A binder for this site on a Pseudomonadota lysozyme faced a mixed chemical problem. Charged side chains, tyrosine rings, small aliphatic patches and glycine-rich loops lie side by side, so hydrophobic surface had to be covered without leaving neighbouring polar groups short of partners.

Target sequence: MDISKTGVQFIANYEGLRLKAYKAVPTEKYYTIGYGHYGADVKQNMTITKEKALSMFKSDLKGYVQAVNDAVKVPLNQNQFDALVSLCYNIGKNGLKTSSLVARLNKKDYTGAANEFLLWNKSGGKVYQGLVNRRTAERALFLKGAAKPVE

Starting design, a 65-residue minibinder with three helices: DEKEELFRFAMKAIEEAYRRGKISEETYEELRKIARERKRSGRLGEFLFLLQRLFRRNGLSIIDQ

This is the structural model for those sequences.
């Protein structure tokens, strides 16, 4: 499966947008632009449109899309897939692959998997409201489930 | 206190990234400097967001259950 255009925008809304190249840390090798795109292709004083930033972000998501496809062995609808890519992008590929969330999902425990999103809300042993909000939104997307039937 | 614990976590994470060759020595020192500044100003939460973005592109994560 691939992430939907709506799924790309869903994740992008959490990542912050910068249309002009910058360095997040002055000592980094490369500039950053868009929704966190970092690489040799970003030049000093480079500017992009929001449309280009989303295109670059979709390209940067390819590895996370692949990680979800590799880890999940049960049927997913588009909303479920998009939610899992969002989680994977935020918590990391290894975190997703080894999670009890994916283990439950692969036993077709979709409701149990949905609730497991809510557990990924800490950094350094402390709960962060931003992570709580993001996990809640991702769980809601996952449970959106049956979008209207495709004709 | 919670601020001190979070600061120690951030510093440990930065050191591990450096030890694994994921960041340069110059970036290691700069991140430690920023961490100390954000601790003093009570903005360690903002620093962790920056750290997670930087670590993500190196295959690391500071987000947990």
């Amino acid at each position: 499966m691939d992430i939907s255009k709506t799924g790309v925008q869903f994740i992008a809304n959490y990542e912050g947008l910068r249309l002009k190249a910058y360095k997040a840390v002055p000592t980094e090798k490369y500039y950053t632009i868009g929704y966190g795109h970092y690489g040799a292709d970003v030049k000093q004083n480079m500017t992009i449109t929001k449309e280009k930033a989303l295109s670059m972000f979709k390209s940067d998501l390819k590895g996370y899309v692949q990680a979800v496809n590799d880890a999940v062995k049960v049927p997913l609808n588009q909303n479920q897939f998009d939610a899992l890519v969002s989680l994977c992008y935020n918590i990391g590929k290894n975190g997703l692959k080894t999670s009890s969330l994916v283990a439950r999902l692969n036993k077709k425990d979709y409701t149990g998997a949905a609730n497991e999103f809510l557990l990924w809300n800490k950094s350094g042993g402390k709960v962060y409201q931003g992570l709580v909000n993001r996990r809640t939104a991702e769980r809601a997307l996952f449970l959106k489930g049956a979008a209207k039937p495709v004709e | 206190d919670e601020k001190e614990e979070l600061f120690r976590f951030a510093m440990k994470a930065i050191e591990e990234a450096y030890r694994r060759g994921k960041i340069s020595e110059e970036t290691y020192e700069e991140l430690r400097k920023i961490a100390r500044e954000r601790k003093r100003s009570g903005r360690l939460g903002e620093f962790l967001f920056l750290l997670q973005r930087l670590f993500r592109r190196n295959g690391l994560s500071i987000i947990d259950q």

All structures, and every gain, loss or preservation of binding, were computed rather than measured. Mutations always refer to the binder, and each candidate was made from and compared with the current lead, initially the starting design.

## Candidate 1

With Ala35→Val + Gly42→Phe, predicted binding became far better. Gly42, in a binder loop, had made no steady target contact, whereas Phe42 rested against target Ala24. Position 35 stayed clear of the target, while the binder's contacts with target Val25 and Thr27 shifted along helix 2. The added hydrophobic contact plausibly helped, although neither mutation was tested alone. Both were carried forward in the new lead.

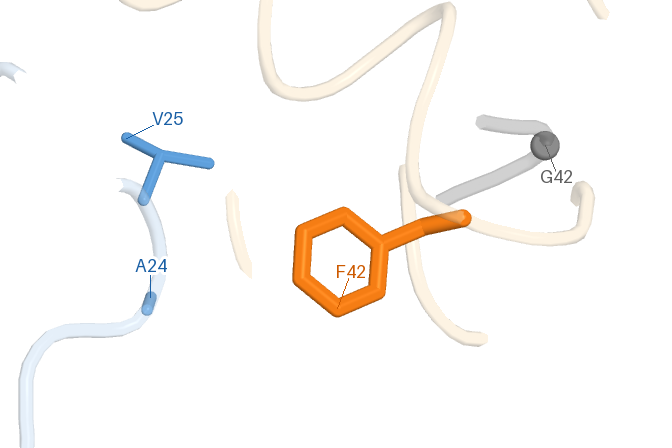
Gly42→Phe near target Ala24 and Val25, with the old binder laid onto the new pose, the old residue gray, the new orange and target residues blue. The close-ups each come from a single predicted structure, whose polar contacts are dashed; some don't hold up in repeat predictions, and the text doesn't count them.

## Candidate 2

Leu6→Val + Ile63→Trp appeared strongly detrimental to modelled binding. In the binder's tail, Ile63 had lain against target Ile91 and Leu131; tryptophan reached target Asn90, Ser123, Tyr128 and Leu131, but binder Leu44 and Leu48 lost contacts on that patch. The indole may have crowded its neighbours. Shortening Leu6, which only grazed the target, may also have contributed.

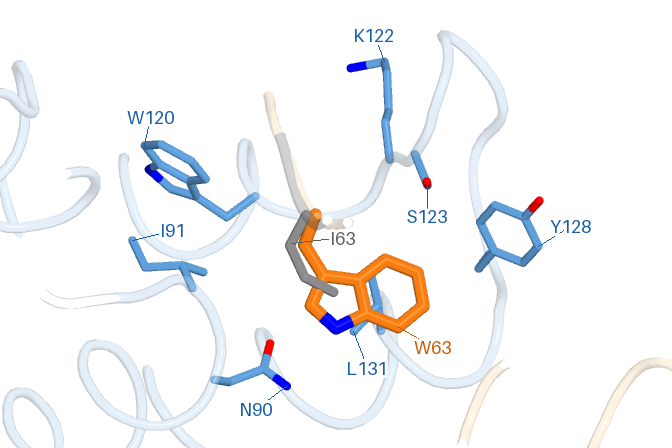
Ile63→Trp among target Asn90, Ile91, Ser123, Tyr128 and Leu131.

## Candidate 3

Introducing Ser41→Val + Arg56→Thr gave a weaker predicted binder. From helix 3, Arg56 had formed a salt bridge with target Glu15, contacted target Tyr64 and hydrogen-bonded to target Tyr89. Threonine kept only packing against Tyr89, probably being too short to span these partners. Position 41 brushed target Val25 in both designs.

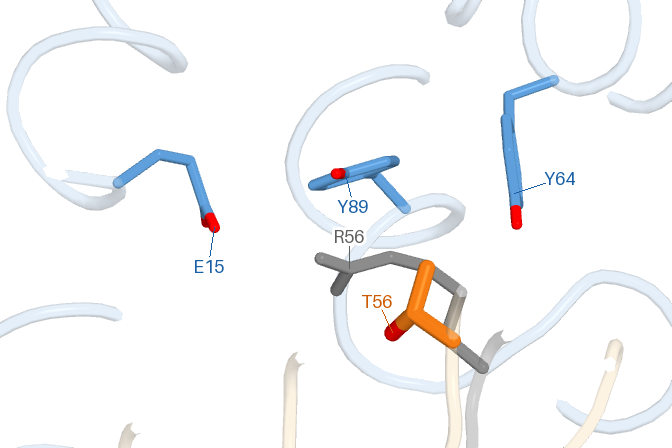
Arg56→Thr beside target Glu15, Tyr64 and Tyr89.

## Candidate 4

For Phe9→Val + Arg53→Trp, the computed verdict was little change. Binder Arg53 had formed a salt bridge with target Glu15 and a hydrogen bond with Tyr22. Tryptophan instead lay against target Ala24, Thr32, Gly36 and Tyr38 and hydrogen-bonded to the Gly36 backbone, which may have compensated. Binder Val9 retained target Gly124 but lost Ser123. The current lead was kept.

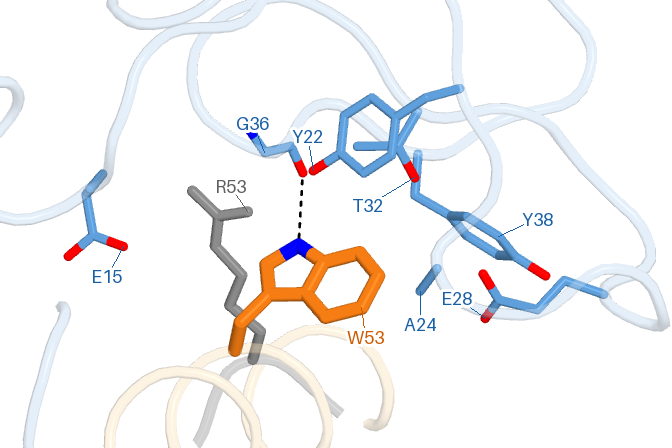
Arg53→Trp with target Glu15, Tyr22, Ala24, Thr32, Gly36 and Tyr38.

## Candidate 5

Against the current lead, Leu6→Ile + Gln52→Arg was predicted to be roughly equivalent and was not adopted. Binder position 52 exchanged a hydrogen bond to the target Asn90 backbone for one to Ser123, plus contact with Leu131. Isoleucine preserved hydrophobic bulk at position 6 and sat more firmly against target Ser123.

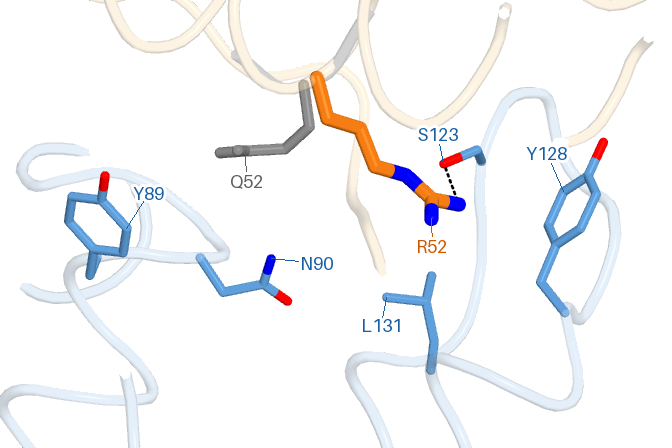
Gln52→Arg near target Asn90, Ser123 and Leu131.

## Candidate 6

The result for Phe42→Gly + Asp64→His was a sharp deterioration in predicted binding. Restoring glycine removed the contact with target Ala24, and binder helix 2 reverted towards its starting contacts. His64 preserved the aspartate's interactions and added a hydrogen bond to the target Gly125 backbone, making the missing phenyl ring the likelier cause.

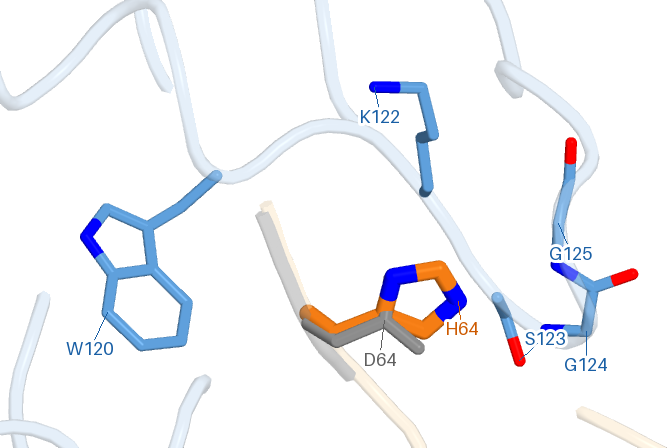
Asp64→His alongside target Lys122, Ser123, Gly124 and Gly125.

## Candidate 7

With Phe9→Leu + Leu50→Met, modelled binding became worse. Binder Leu9 still met target Ser123 and Gly124, while Met50 lost the leucine's marginal contact with target Ala24. Helix 2 also lost contacts with target Val25 and Thr27. These modest differences did not identify which mutation was responsible.

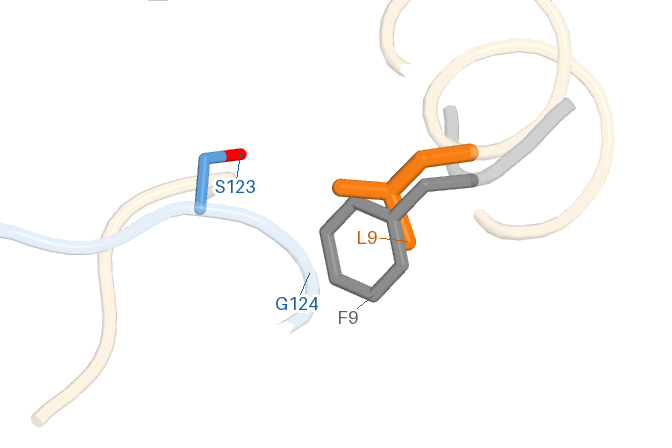
Phe9→Leu beside target Ser123 and Gly124.

## Candidate 8

Leu6→Val + Phe42→Gln appeared detrimental to predicted binding. Polar glutamine did not maintain the ring's contact with target Ala24, again suggesting a preference for a hydrophobic partner there. Binder Val6 settled against target Tyr128, which leucine had only skimmed, but binder Leu44 lost its contact with that tyrosine.

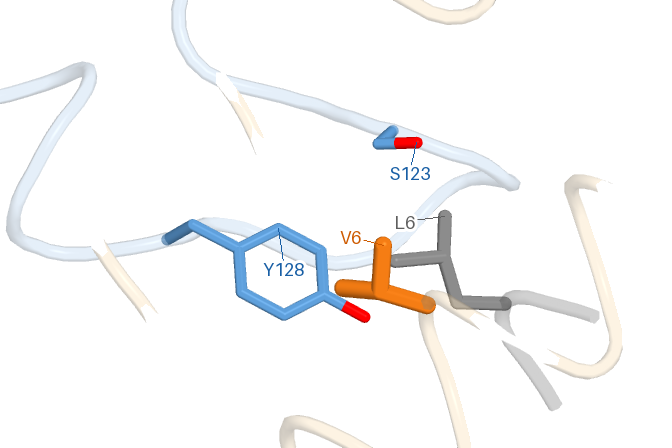
Leu6→Val near target Ser123 and Tyr128.

## Candidate 9

Substituting Glu37→Thr + Leu48→Met gave a design expected to bind much like the current lead, which was retained. Threonine contacted target Val25 as glutamate had, suggesting that the charge was dispensable here. Methionine kept a hydrophobic contact with target Tyr128, although it no longer engaged target Leu131.

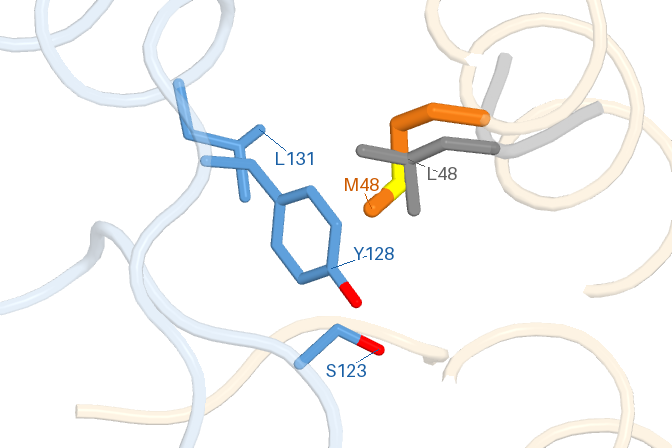
Leu48→Met with target Ser123, Tyr128 and Leu131.

## Candidate 10

The Glu2→Val + Gln52→Leu variant was computed to be inconsequential and was set aside. Leu52 could not reproduce the glutamine's hydrogen bond to the target Asn90 backbone, while binder position 2 went from a glancing contact to packing against target Lys126 and Tyr128. Either the bond mattered little or the new packing offset its loss.

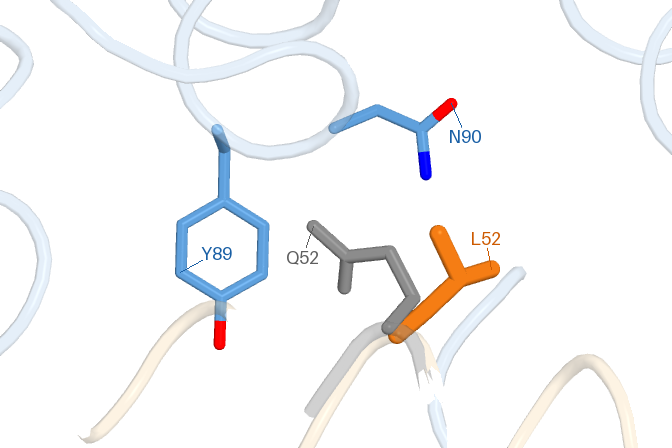
Gln52→Leu beside target Tyr89 and Asn90.

## Candidate 11

Relative to the current lead, Leu6→Ala + Arg53→Val was predicted to bind far worse. Neither new side chain made steady target contact. The arginine's bonds to target Glu15 and Tyr22 disappeared without the replacement packing that tryptophan had supplied. Truncating Leu6 may also have disturbed the binder's own helix packing.

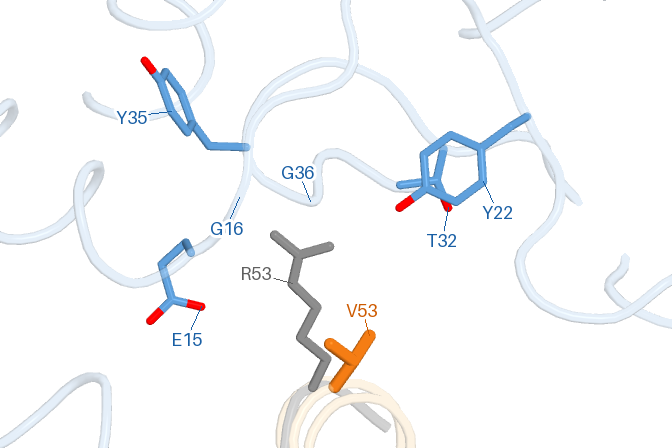
Arg53→Val near target Glu15, Tyr22 and Gly36.

## Candidate 12

For Asp64→Tyr + Gln65→Ile, predicted binding held steady, and the current lead stayed. The new tyrosine lost side contacts with the target loop but kept the backbone-to-backbone hydrogen bond with target Lys122, which requires no particular side chain. Isoleucine lay against target Leu119 and Trp120, as glutamine had.

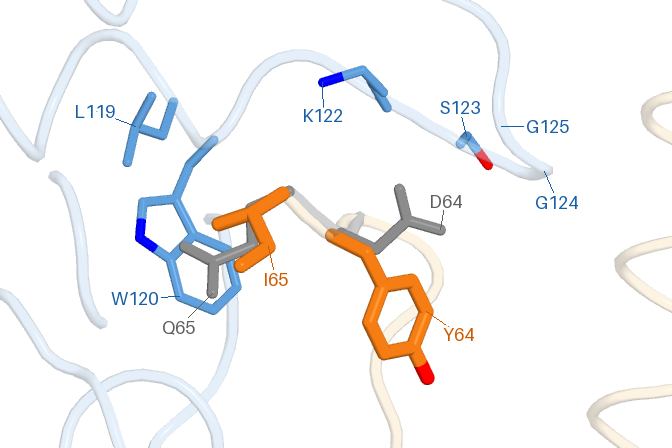
Asp64→Tyr + Gln65→Ile alongside target Leu119, Trp120 and Lys122.

## Candidate 13

With Phe49→Leu + Arg53→Asp, modelled binding stayed about where it was. Binder Leu49 only grazed target Glu15, where the ring had rested, and binder Asp53 scarcely reached target Gly36. The salt bridges from binder positions 53 and 56 to Glu15 both vanished. The contacts did not explain this tolerance, and the pair was not carried forward.

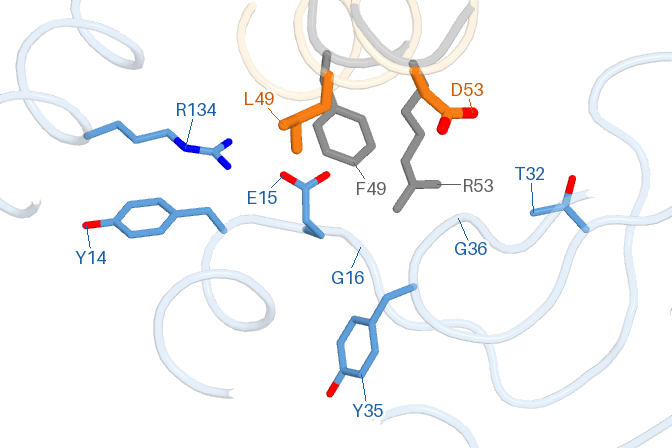
Phe49→Leu + Arg53→Asp among target Tyr14, Glu15, Gly36 and Arg134.

## Candidate 14

Arg57→Glu + Ile62→Thr appeared severely detrimental to computed binding. Binder Glu57 still contacted target Tyr38, but the salt bridge with target Glu28 was gone. Binder Thr62 kept its backbone hydrogen bond to target Ser123, although nearby Asp64 in the tail lost contacts. Charge reversal was a plausible cause, but a disturbed tail could not be excluded.

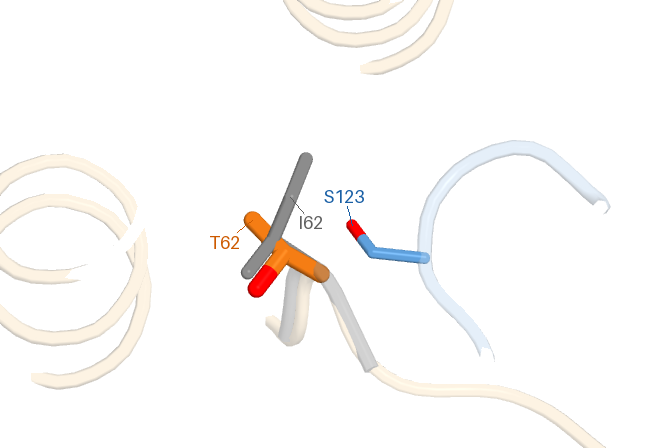
Ile62→Thr beside target Ser123.

## Candidate 15

Introducing Leu6→Asn + Phe49→Thr produced a far weaker predicted binder. Asparagine gained a hydrogen bond to target Tyr128, but both position 49 and binder Arg56 lost interactions with target Glu15. Similar losses had been tolerated in candidate 13, so the cost may have come from placing small polar residues at two hydrophobic helical positions.

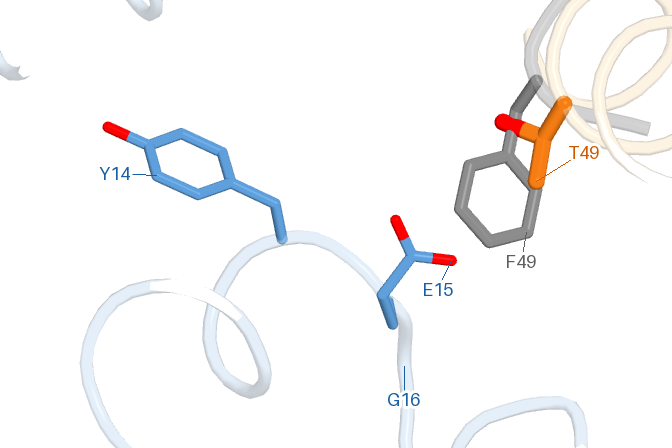
Phe49→Thr near target Tyr14, Glu15 and Gly16.

## Candidate 16

For Phe9→Tyr + Leu48→Phe, the computed verdict was beneficial. Binder Phe48 retained target Tyr128 and Leu131 and also reached Ser123, while binder Tyr9 kept the existing contacts with target Ser123 and Gly124. The ring at position 48 may have filled the patch more completely, though its contribution was not isolated. This design became the current lead.

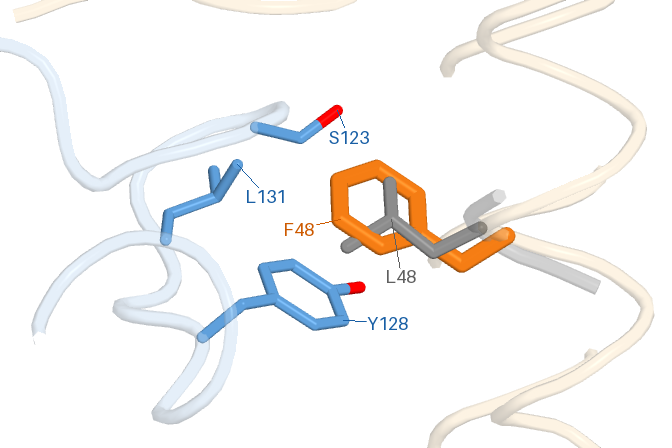
Leu48→Phe with target Ser123, Tyr128 and Leu131.

## Candidate 17

Compared with the current lead, Arg53→Pro + Arg57→Lys was worse in predicted binding. Proline gave up contacts with target Glu15, Tyr22 and Gly36 and may have strained helix 3. Lysine still touched target Tyr38 but lost the hydrogen bond to it and the salt bridge with target Glu28, suggesting that charge alone could not replace arginine's reach and geometry.

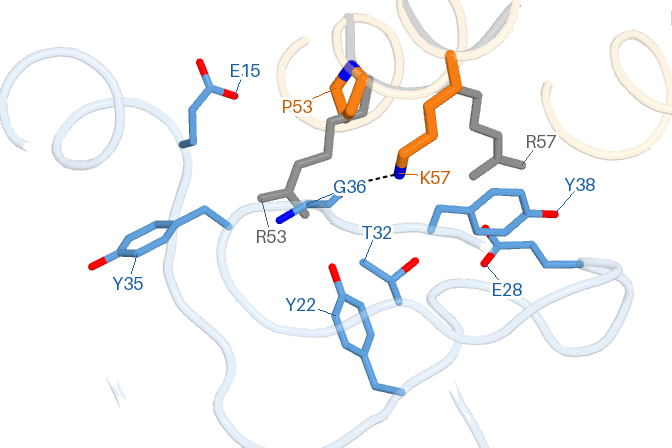
Arg53→Pro + Arg57→Lys among target Glu15, Tyr22, Glu28 and Tyr38.

## Candidate 18

The result for Phe48→Thr + Arg57→Phe was a steep decline in modelled binding. Binder Thr48 kept only target Tyr128, losing Ser123 and Leu131. Binder Phe57 lay against target Tyr30 and Tyr38 but could supply neither of the arginine's polar interactions. Weakening two separate regions together probably explained the size of the loss.

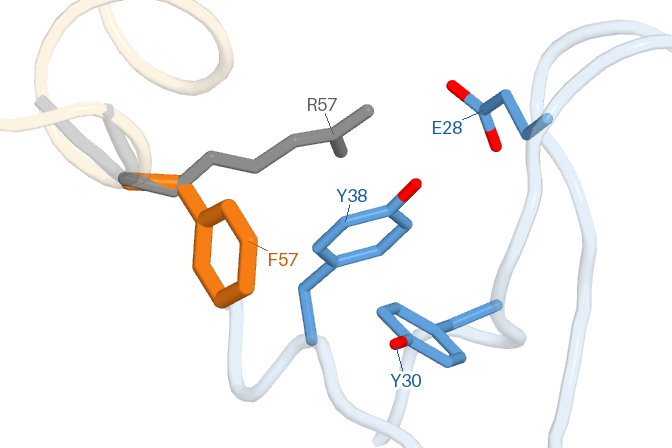
Arg57→Phe beside target Glu28, Tyr30 and Tyr38.

## Final design and preferences of the site

Candidate 16 was the best design overall, carrying Phe9→Tyr + Ala35→Val + Gly42→Phe + Leu48→Phe. It was predicted to bind far better than the starting design, and its interface was modelled with confidence.

Final sequence: DEKEELFRYAMKAIEEAYRRGKISEETYEELRKIVRERKRSFRLGEFFFLLQRLFRRNGLSIIDQ

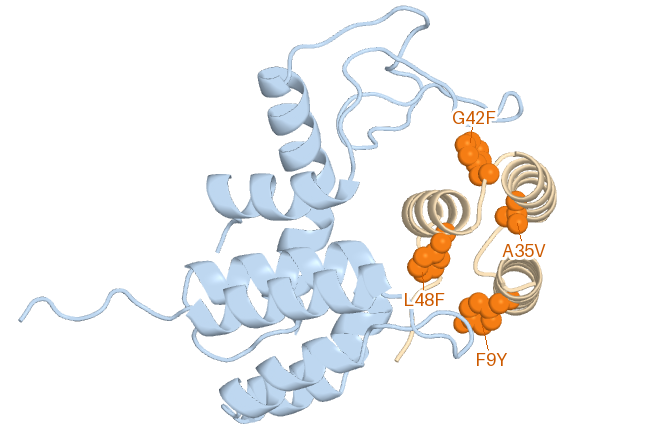
The final complex, with the target pale blue, the binder pale orange and side chains that differ from the start as orange spheres.

The predictions favored a polar face on binder helix 3, supported by aromatic packing. Arginine was preferred at position 56, facing target Glu15 and Tyr89, and at 57, facing target Glu28 and Tyr38. Phenylalanine was favored at 42, against target Ala24, and at 48, against target Ser123, Tyr128 and Leu131, with binder Tyr9 covering target Ser123 and Gly124. The tail held that target loop through backbone hydrogen bonds at positions 62 and 64, with isoleucine preferred to tryptophan at 63. Binder positions 52, 64 and 65 were permissive, and even the well-connected Arg53 could give way to tryptophan or aspartate.

Because mutations came in pairs, these assignments remain inferences. On that basis, the predictions favored avoiding small or polar residues at binder positions 6, 42, 48 and 49, valine or proline at 53, and any loss of Arg56 or Arg57.